# Mutations in a minibinder against a VOC domain-containing protein

The target was a VOC domain-containing protein.

Target sequence: MKLFKDSIFWVEIAVSDFDRAKKFYSTIYDYDMPDIDTGDGRMGFLPHDRDAGGIGAAIVSGPDYTPANIGIKIVLNGGKDLGEVLKRVEKAGGKVISPKKQVSPSFGCLGTFEDTEGNVVSLHSMQ

Starting binder sequence: SSTMELGDDEITLNLSEGGKTASIVVDINKFLNAKNKKELQKLIRKLRKRLLKEVSPKKARFMLRRFLQEYQYQKEKRAR

Backbone model:
Amino acid sequence: MKLFKDSIFWVEIAVSDFDRAKKFYSTIYDYDMPDIDTGDGRMGFLPHDRDAGGIGAAIVSGPDYTPANIGIKIVLNGGKDLGEVLKRVEKAGGKVISPKKQVSPSFGCLGTFEDTEGNVVSLHSMQ
Amino acid sequence: SSTMELGDDEITLNLSEGGKTASIVVDINKFLNAKNKKELQKLIRKLRKRLLKEVSPKKARFMLRRFLQEYQYQKEKRAR
Repeated sequence: MKLFKDSIFWVEIAVSDFDRAKKFYSTIYDYDMPDIDTGDGRMGFLPHDRDAGGIGAAIVSGPDYTPANIGIKIVLNGGKDLGEVLKRVEKAGGKVISPKKQVSPSFGCLGTFEDTEGNVVSLHSMQ
Repeated sequence: SSTMELGDDEITLNLSEGGKTASIVVDINKFLNAKNKKELQKLIRKLRKRLLKEVSPKKARFMLRRFLQEYQYQKEKRAR
């Protein structure tokens, strides 16, 4: 079979208090998250450049969307330096679980936070 | 399986569930031209009702989110 470019097409992060989560993710990424009320839920769009071939993600509230700190682990893009995102986590109401640490020169760095909803989320950057 | 087809001014939602098929054609420009959040929400509620006539609530939510991902992308592209 021919390899596809990415194993992931889209990611959704379950949130329970949408306004609280929107404020959190807007704060740590330093932007105004665009959001849409879908009728029985809401969705908010994380930063994403689809024209550059990037993969998008959203926070989503509604039926079947339950925040969790176990199971699937999500590693979000931390930009140039994930430390810039992590440093905003606690003022945004979240908790830093693991500080920024280089895993290897070729892999880059990881850091981990708990968002306001109880999700445990990692960040990746090359620096 | 259900699919979304992009045309110049229309998005076609092809729905498939339990052996039943249906198609919903959506004028994306109505959404892009909404003047405020209230108009947009009215359009979203109408589309959600159309989907619920054809598929289960779970499938309708999935298809609505796929449509709204495309709407958000096109809205942002216009603003560039």

All structures and changes in binding described here were predicted, and none was measured.

## 1. Leu64Ala/Gln72Arg/Arg80Val

In the starting binder, the first incumbent, Leu64 lay against target Thr38, Gln72 against target Pro34 and Phe45, and Arg80 formed a salt bridge with target Asp51. Computed binding went down sharply. No reliable complex was obtained, and the loss could not be assigned to any one mutation.

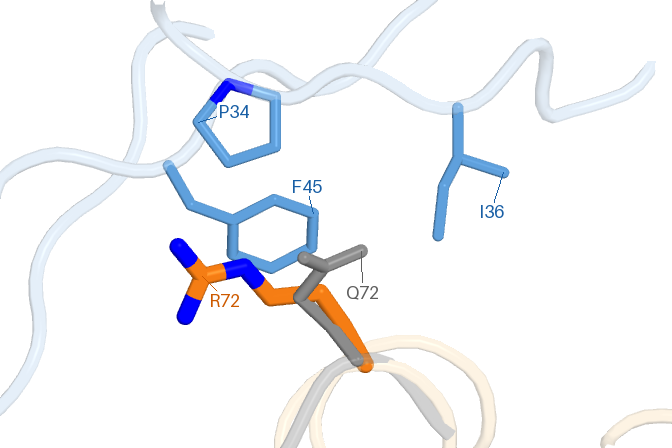
Gln72Arg near target Pro34, Ile36 and Phe45, with the old side chain gray, the new one orange and target residues blue. Dashes in these pictures mark polar contacts in a single prediction; the description keeps to bonds found in a majority of the models.

## 2. Ile44Phe

Ile44, on binder helix 2, touched target Thr38. With phenylalanine there, computed binding fell steeply. The binder could not be placed with confidence, perhaps because the ring was too bulky for this spot.

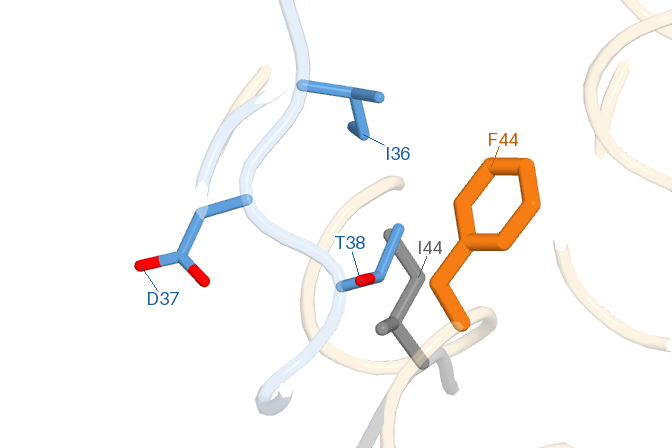
Ile44Phe beside target Ile36, Asp37 and Thr38.

## 3. Ser2Asn

Ser2, in a binder loop, made no lasting target contact. Computed binding was essentially unchanged. Asparagine also stayed clear of the target, which probably explained the result, and the incumbent remained.

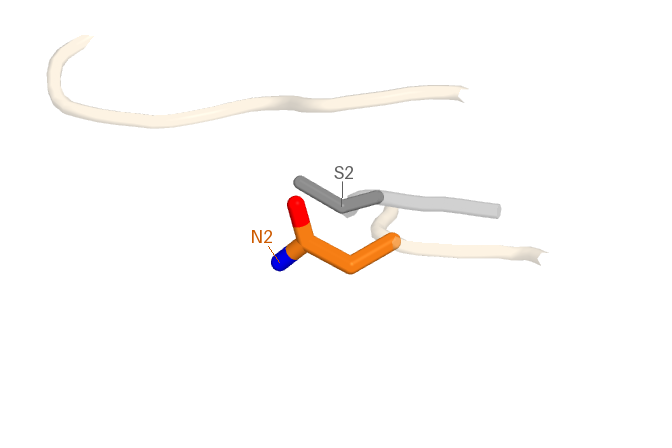
Ser2Asn, with no target residue near enough to draw.

## 4. Gln69Arg/Gln72Tyr/Tyr73Arg

On binder helix 3, Gln69 touched target Trp10, Gln72 met target Pro34 and Phe45, and Tyr73 rested on target Arg50 and Asp51, hydrogen-bonding to the latter. Computed binding went down, leaving no dependable model. Repulsion between binder Arg73 and target Arg50 may have contributed.

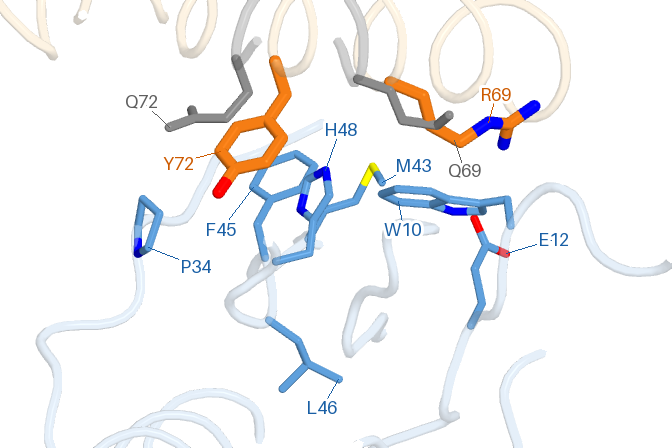
Gln72Tyr and Gln69Arg among target residues including Trp10, Pro34 and Phe45.

## 5. Tyr73Asp

Binder Tyr73, the partner of target Arg50 and Asp51, was replaced alone. Computed binding decreased. Aspartate formed a salt bridge with Arg50 but lost Asp51, while binder Ile44 and Leu68 lost contact with target Thr38, and Leu68 with target Met43. The charge pair apparently could not replace the ring's packing.

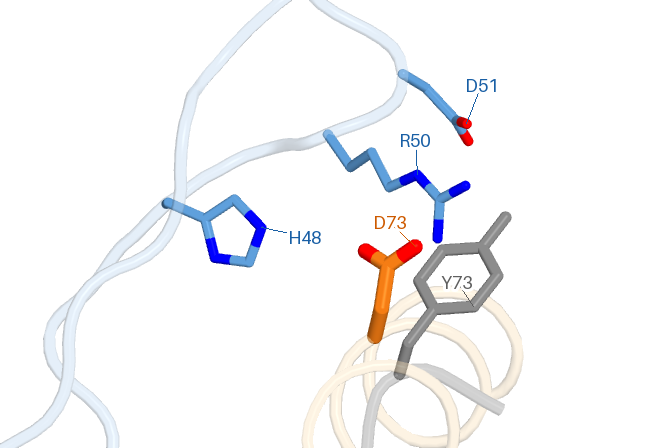
Tyr73Asp with target His48, Arg50 and Asp51.

## 6. Gln41Leu

Gln41, on binder helix 2, lay against target Asp37 and hydrogen-bonded to its backbone. Computed binding went up, and this design became the incumbent. Leucine still touched Asp37, though the hydrogen bond was gone, as was binder Leu64's contact with target Thr38. Leucine favors helices and sheds water more readily than glutamine, which may have outweighed those losses.

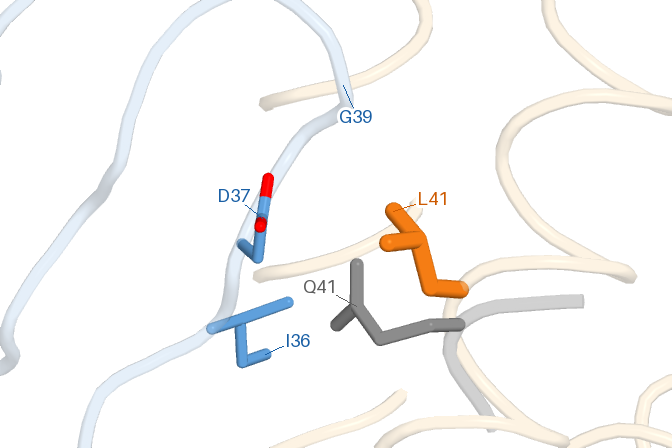
Gln41Leu near target Ile36, Asp37 and Gly39.

## 7. Leu41Asn/Ile44Glu/Arg61Tyr

Binder Leu41 and Ile44 touched target Asp37 and Thr38, respectively, while Arg61 met target Pro63 and formed salt bridges with target Asp40 and Asp64. Computed binding dropped sharply, with no convincing complex. Removing a positive charge and adding a negative one probably suited this acidic surface poorly.

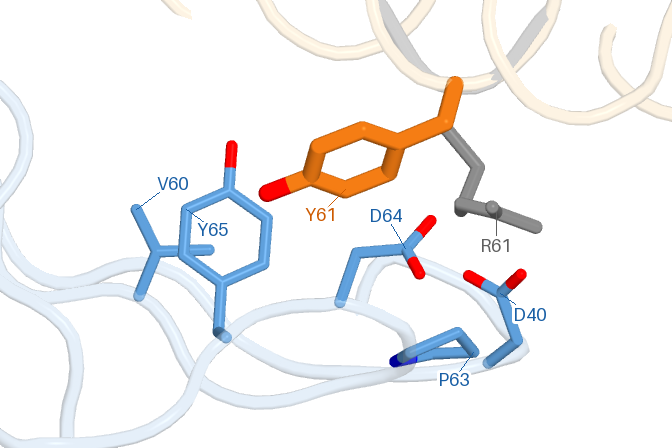
Arg61Tyr, overlaid on the earlier design's pose, near target Asp40, Pro63 and Asp64.

## 8. Arg61Met/Tyr73Gln/Lys77His

Binder Arg61 paired with target Asp40 and Asp64, Tyr73 covered target Arg50 and Asp51, and Lys77 grazed that same Asp51. A large fall in computed binding followed. The arrangement became uncertain, plausibly because salt bridges and aromatic packing were removed together.

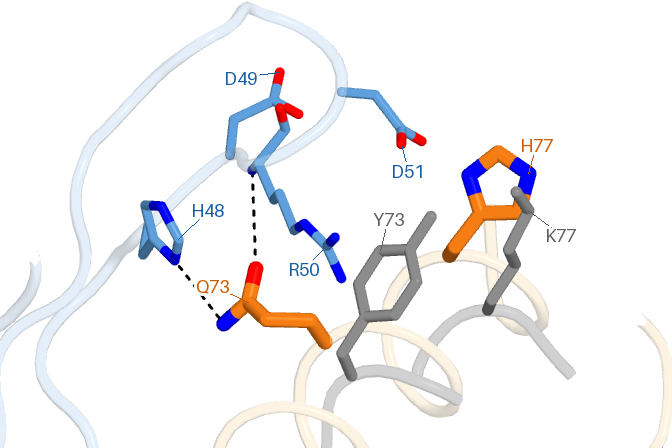
Tyr73Gln and Lys77His beside target Asp49, Arg50 and Asp51.

## 9. Ser2Asn/Arg66Met/Gln69Arg

Binder Ser2 lay outside the interface, whereas Arg66 touched target Phe9 and Gln69 touched target Trp10. Computed binding rose, and all three mutations were carried forward. Met66 settled against Trp10, and Arg69 spanned both rings despite the like charge of nearby target Arg50. Better coverage of this aromatic patch was the likely cause, since Ser2Asn alone had been neutral, but the other two mutations' shares were unresolved.

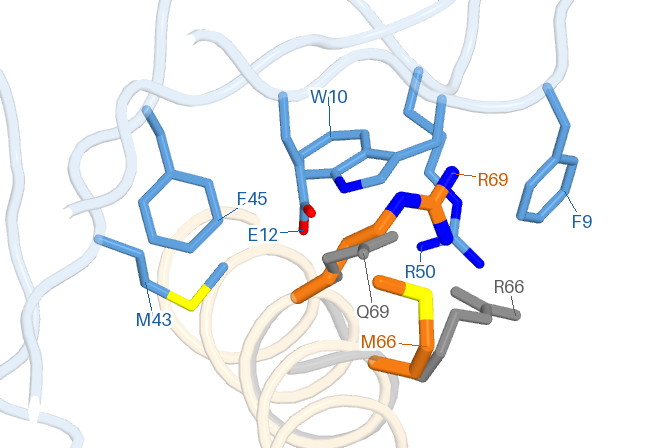
Gln69Arg and Arg66Met with target residues including Phe9, Trp10 and Arg50.

## 10. Gly7Ser/Arg69Phe/Tyr73Phe

Binder Gly7 had no regular target partner, Arg69 covered target Phe9 and Trp10, and Tyr73 hydrogen-bonded to target Asp51. Computed binding went far down, and the new contacts could not be established. A rigid ring may have fitted position 69 worse than flexible arginine, although the other mutations could have contributed.

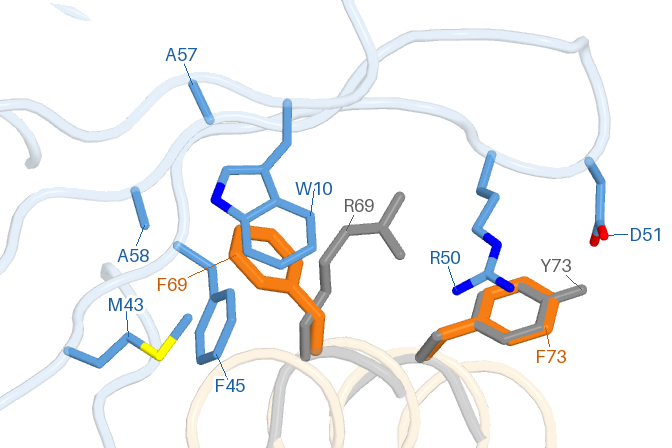
Arg69Phe and Tyr73Phe near target Trp10, Phe45, Arg50 and Asp51.

## 11. Arg61Phe/Arg65Met/Glu76Met

Binder Arg61 paired with target Asp40 and Asp64, Arg65 paired with target Glu12 and hydrogen-bonded to target Tyr65, and Glu76 brushed target Pro34. Computed binding fell heavily. No trustworthy model emerged, probably because neither arginine's replacement could complement the target's carboxylates.

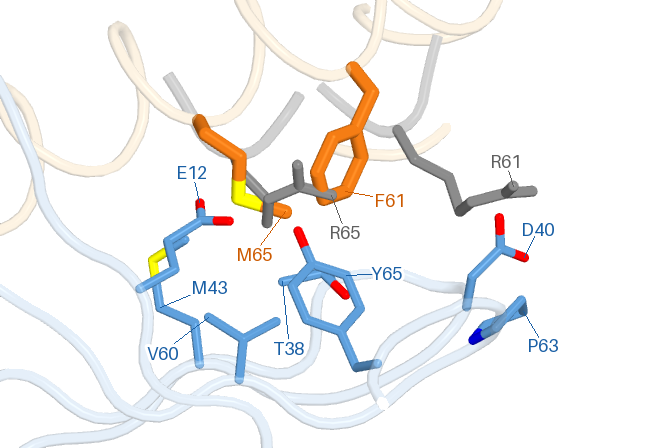
Arg65Met and Arg61Phe near target Glu12, Asp40, Pro63 and Tyr65.

## 12. Met66Arg/Leu68Ile/Tyr73Thr

Binder Met66 touched target Trp10, Leu68 sat among target Ile36, Thr38 and Met43, and Tyr73 met target Arg50 and Asp51. Computed binding went down steeply, and the binder's position was unresolved. The β-branched isoleucine and threonine may have fitted helix 3 poorly, compounding the loss of the ring.

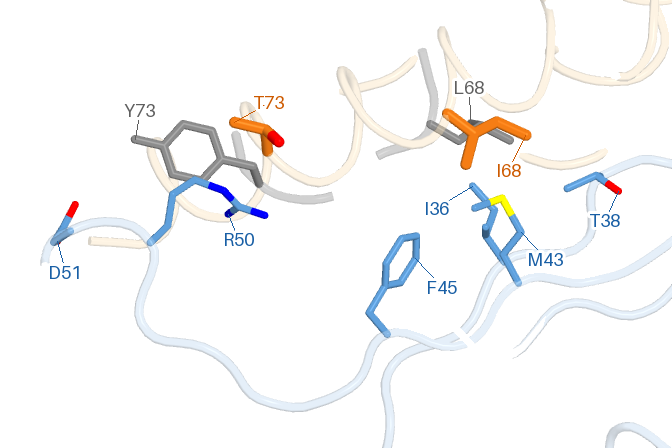
Leu68Ile and Tyr73Thr with target Ile36, Met43, Arg50 and Asp51.

## 13. Ser23Thr/Arg45Asn/Leu52Phe

Binder Ser23, on strand 3, and Arg45 and Leu52, on helix 2, lacked persistent target contacts. Computed binding went up, making this design the incumbent. Asn45 only grazed target Gly39, Phe52 brushed target Asp40, and Thr23 stayed clear. Salt bridges from binder Arg48 to target Asp40 and binder Arg61 to target Asp64 disappeared. The contacts did not explain the gain.

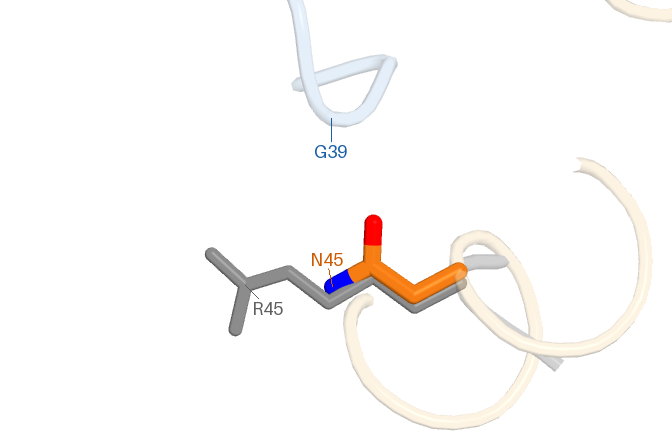
Arg45Asn beside target Gly39.

## 14. Arg65Met

Binder Arg65 contacted target Met43 and Val60, besides its salt bridge to target Glu12 and hydrogen bond to target Tyr65. The mutation lowered computed binding. Methionine reached only target Thr38 and Met43, and although binder Arg61 regained target Asp64, both it and binder Leu64 lost some packing. Hydrophobic contact seemed a poor substitute for arginine's polar bonds.

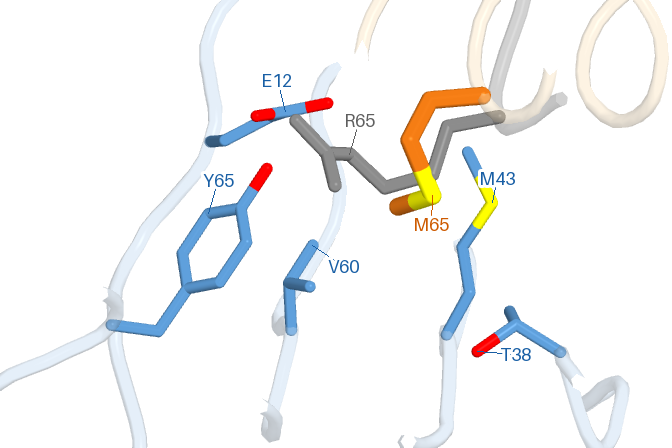
Arg65Met among target Glu12, Thr38, Met43, Val60 and Tyr65.

## 15. Phe52Leu/Arg69Pro/Tyr73Phe

Binder Phe52 skimmed target Asp40, Arg69 covered target Phe9 and Trp10, and Tyr73 engaged target Arg50 and Asp51. Computed binding declined sharply. Leu52 had no stable contact, Pro69 touched target Trp10, Met43 and Phe45, and Phe73 kept its packing without the hydrogen bond. Binder Arg65 lost some packing, although salt bridges formed elsewhere. Proline, lacking a backbone amide hydrogen, may have disturbed helix 3.

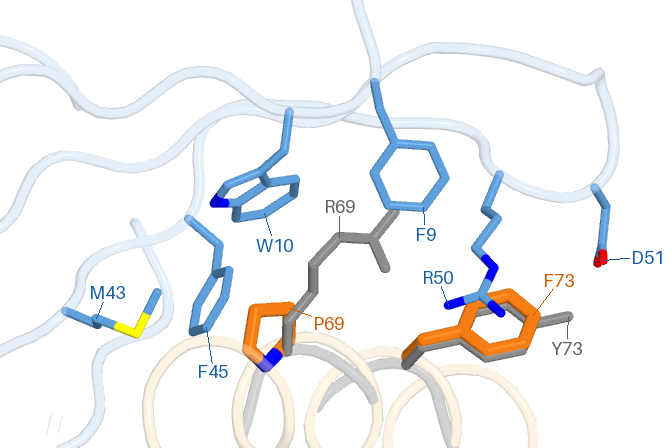
Arg69Pro and Tyr73Phe near target Phe9, Trp10, Arg50 and Asp51.

## 16. Asn36Ser

Asn36, in a binder loop, had no consistent target partner. Computed binding held about level, and the incumbent was retained. Serine gained no contact, suggesting that this position mattered little to the interface.

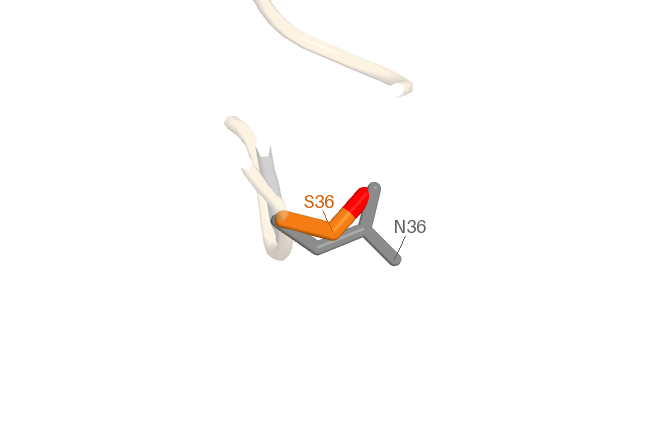
Asn36Ser, with no target residue close enough to show.

## 17. Phe62Trp/Tyr73Phe/Gln74Arg

Binder Phe62 and Gln74 made no sustained target contact, while Tyr73 engaged target Arg50 and Asp51. Computed binding hardly moved, and the mutations were not kept. Trp62 reached target Trp10, Phe73 preserved the packing but not the hydrogen bond, Arg74 stayed free, and binder Lys77 paired with target Asp51. The hydroxyl was perhaps dispensable, or the new contacts offset its loss.

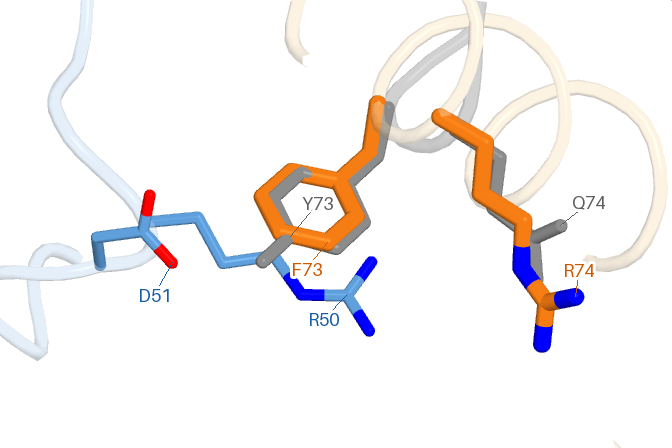
Tyr73Phe and Gln74Arg with target Arg50 and Asp51.

## 18. Leu41Asp/Arg61Leu/Leu68Glu

Binder Leu41 rested on target Asp37, Arg61 met target Pro63 and formed a salt bridge with target Asp40, and Leu68 lay among target Ile36, Thr38 and Met43. Computed binding went down sharply, and no reliable complex was obtained. The mutations removed a positive charge, put aspartate beside an acidic target residue and placed glutamate against a largely nonpolar patch, any of which might have caused the loss.

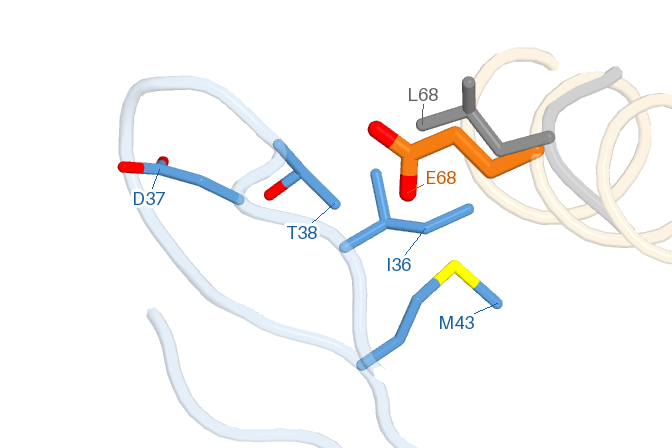
Leu68Glu, overlaid on the earlier design's pose, near target Ile36, Asp37, Thr38 and Met43.

## The final design and the target's preferences

Design 13 was the best overall, with computed binding far above that of the starting binder. It carried Ser2Asn/Ser23Thr/Gln41Leu/Arg45Asn/Leu52Phe/Arg66Met/Gln69Arg.

Final binder sequence: SNTMELGDDEITLNLSEGGKTATIVVDINKFLNAKNKKELLKLINKLRKRLFKEVSPKKARFMLRMFLREYQYQKEKRAR

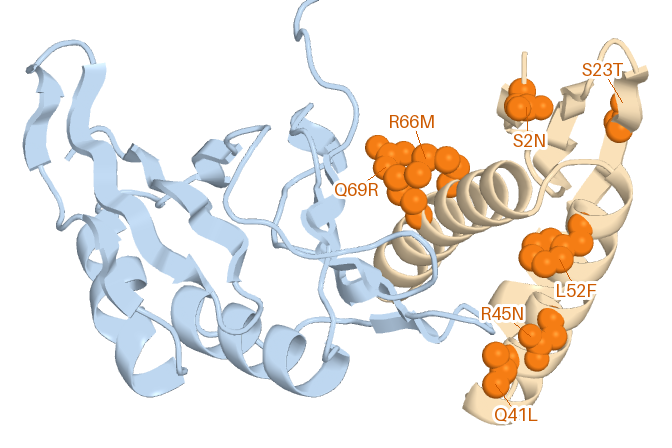
The final complex, with the target pale blue, the binder pale orange and side chains that differ from the start as orange spheres.

The predictions favored an interface carried by binder helix 3, with Arg61 facing target Asp40 and Arg65 bonding to target Glu12 and Tyr65; of these arginines, only Arg65 was tested alone. They favored Leu68 against target Ile36, Thr38 and Met43, the long, flexible pair Met66 and Arg69 over target Phe9 and Trp10, and an aromatic ring at binder position 73 against target Arg50 and Asp51. On binder helix 2, aliphatic Leu41 and Ile44 suited target Asp37 and Thr38.

Single mutations in the binder argued against phenylalanine at 44, methionine at 65 and aspartate at 73. Combined mutations argued, less directly, against replacing Arg61 or Leu68, adding acidic side chains at 41, 44 or 68, or placing proline or phenylalanine at 69. An added salt bridge did not ensure higher computed binding, particularly when existing packing was lost.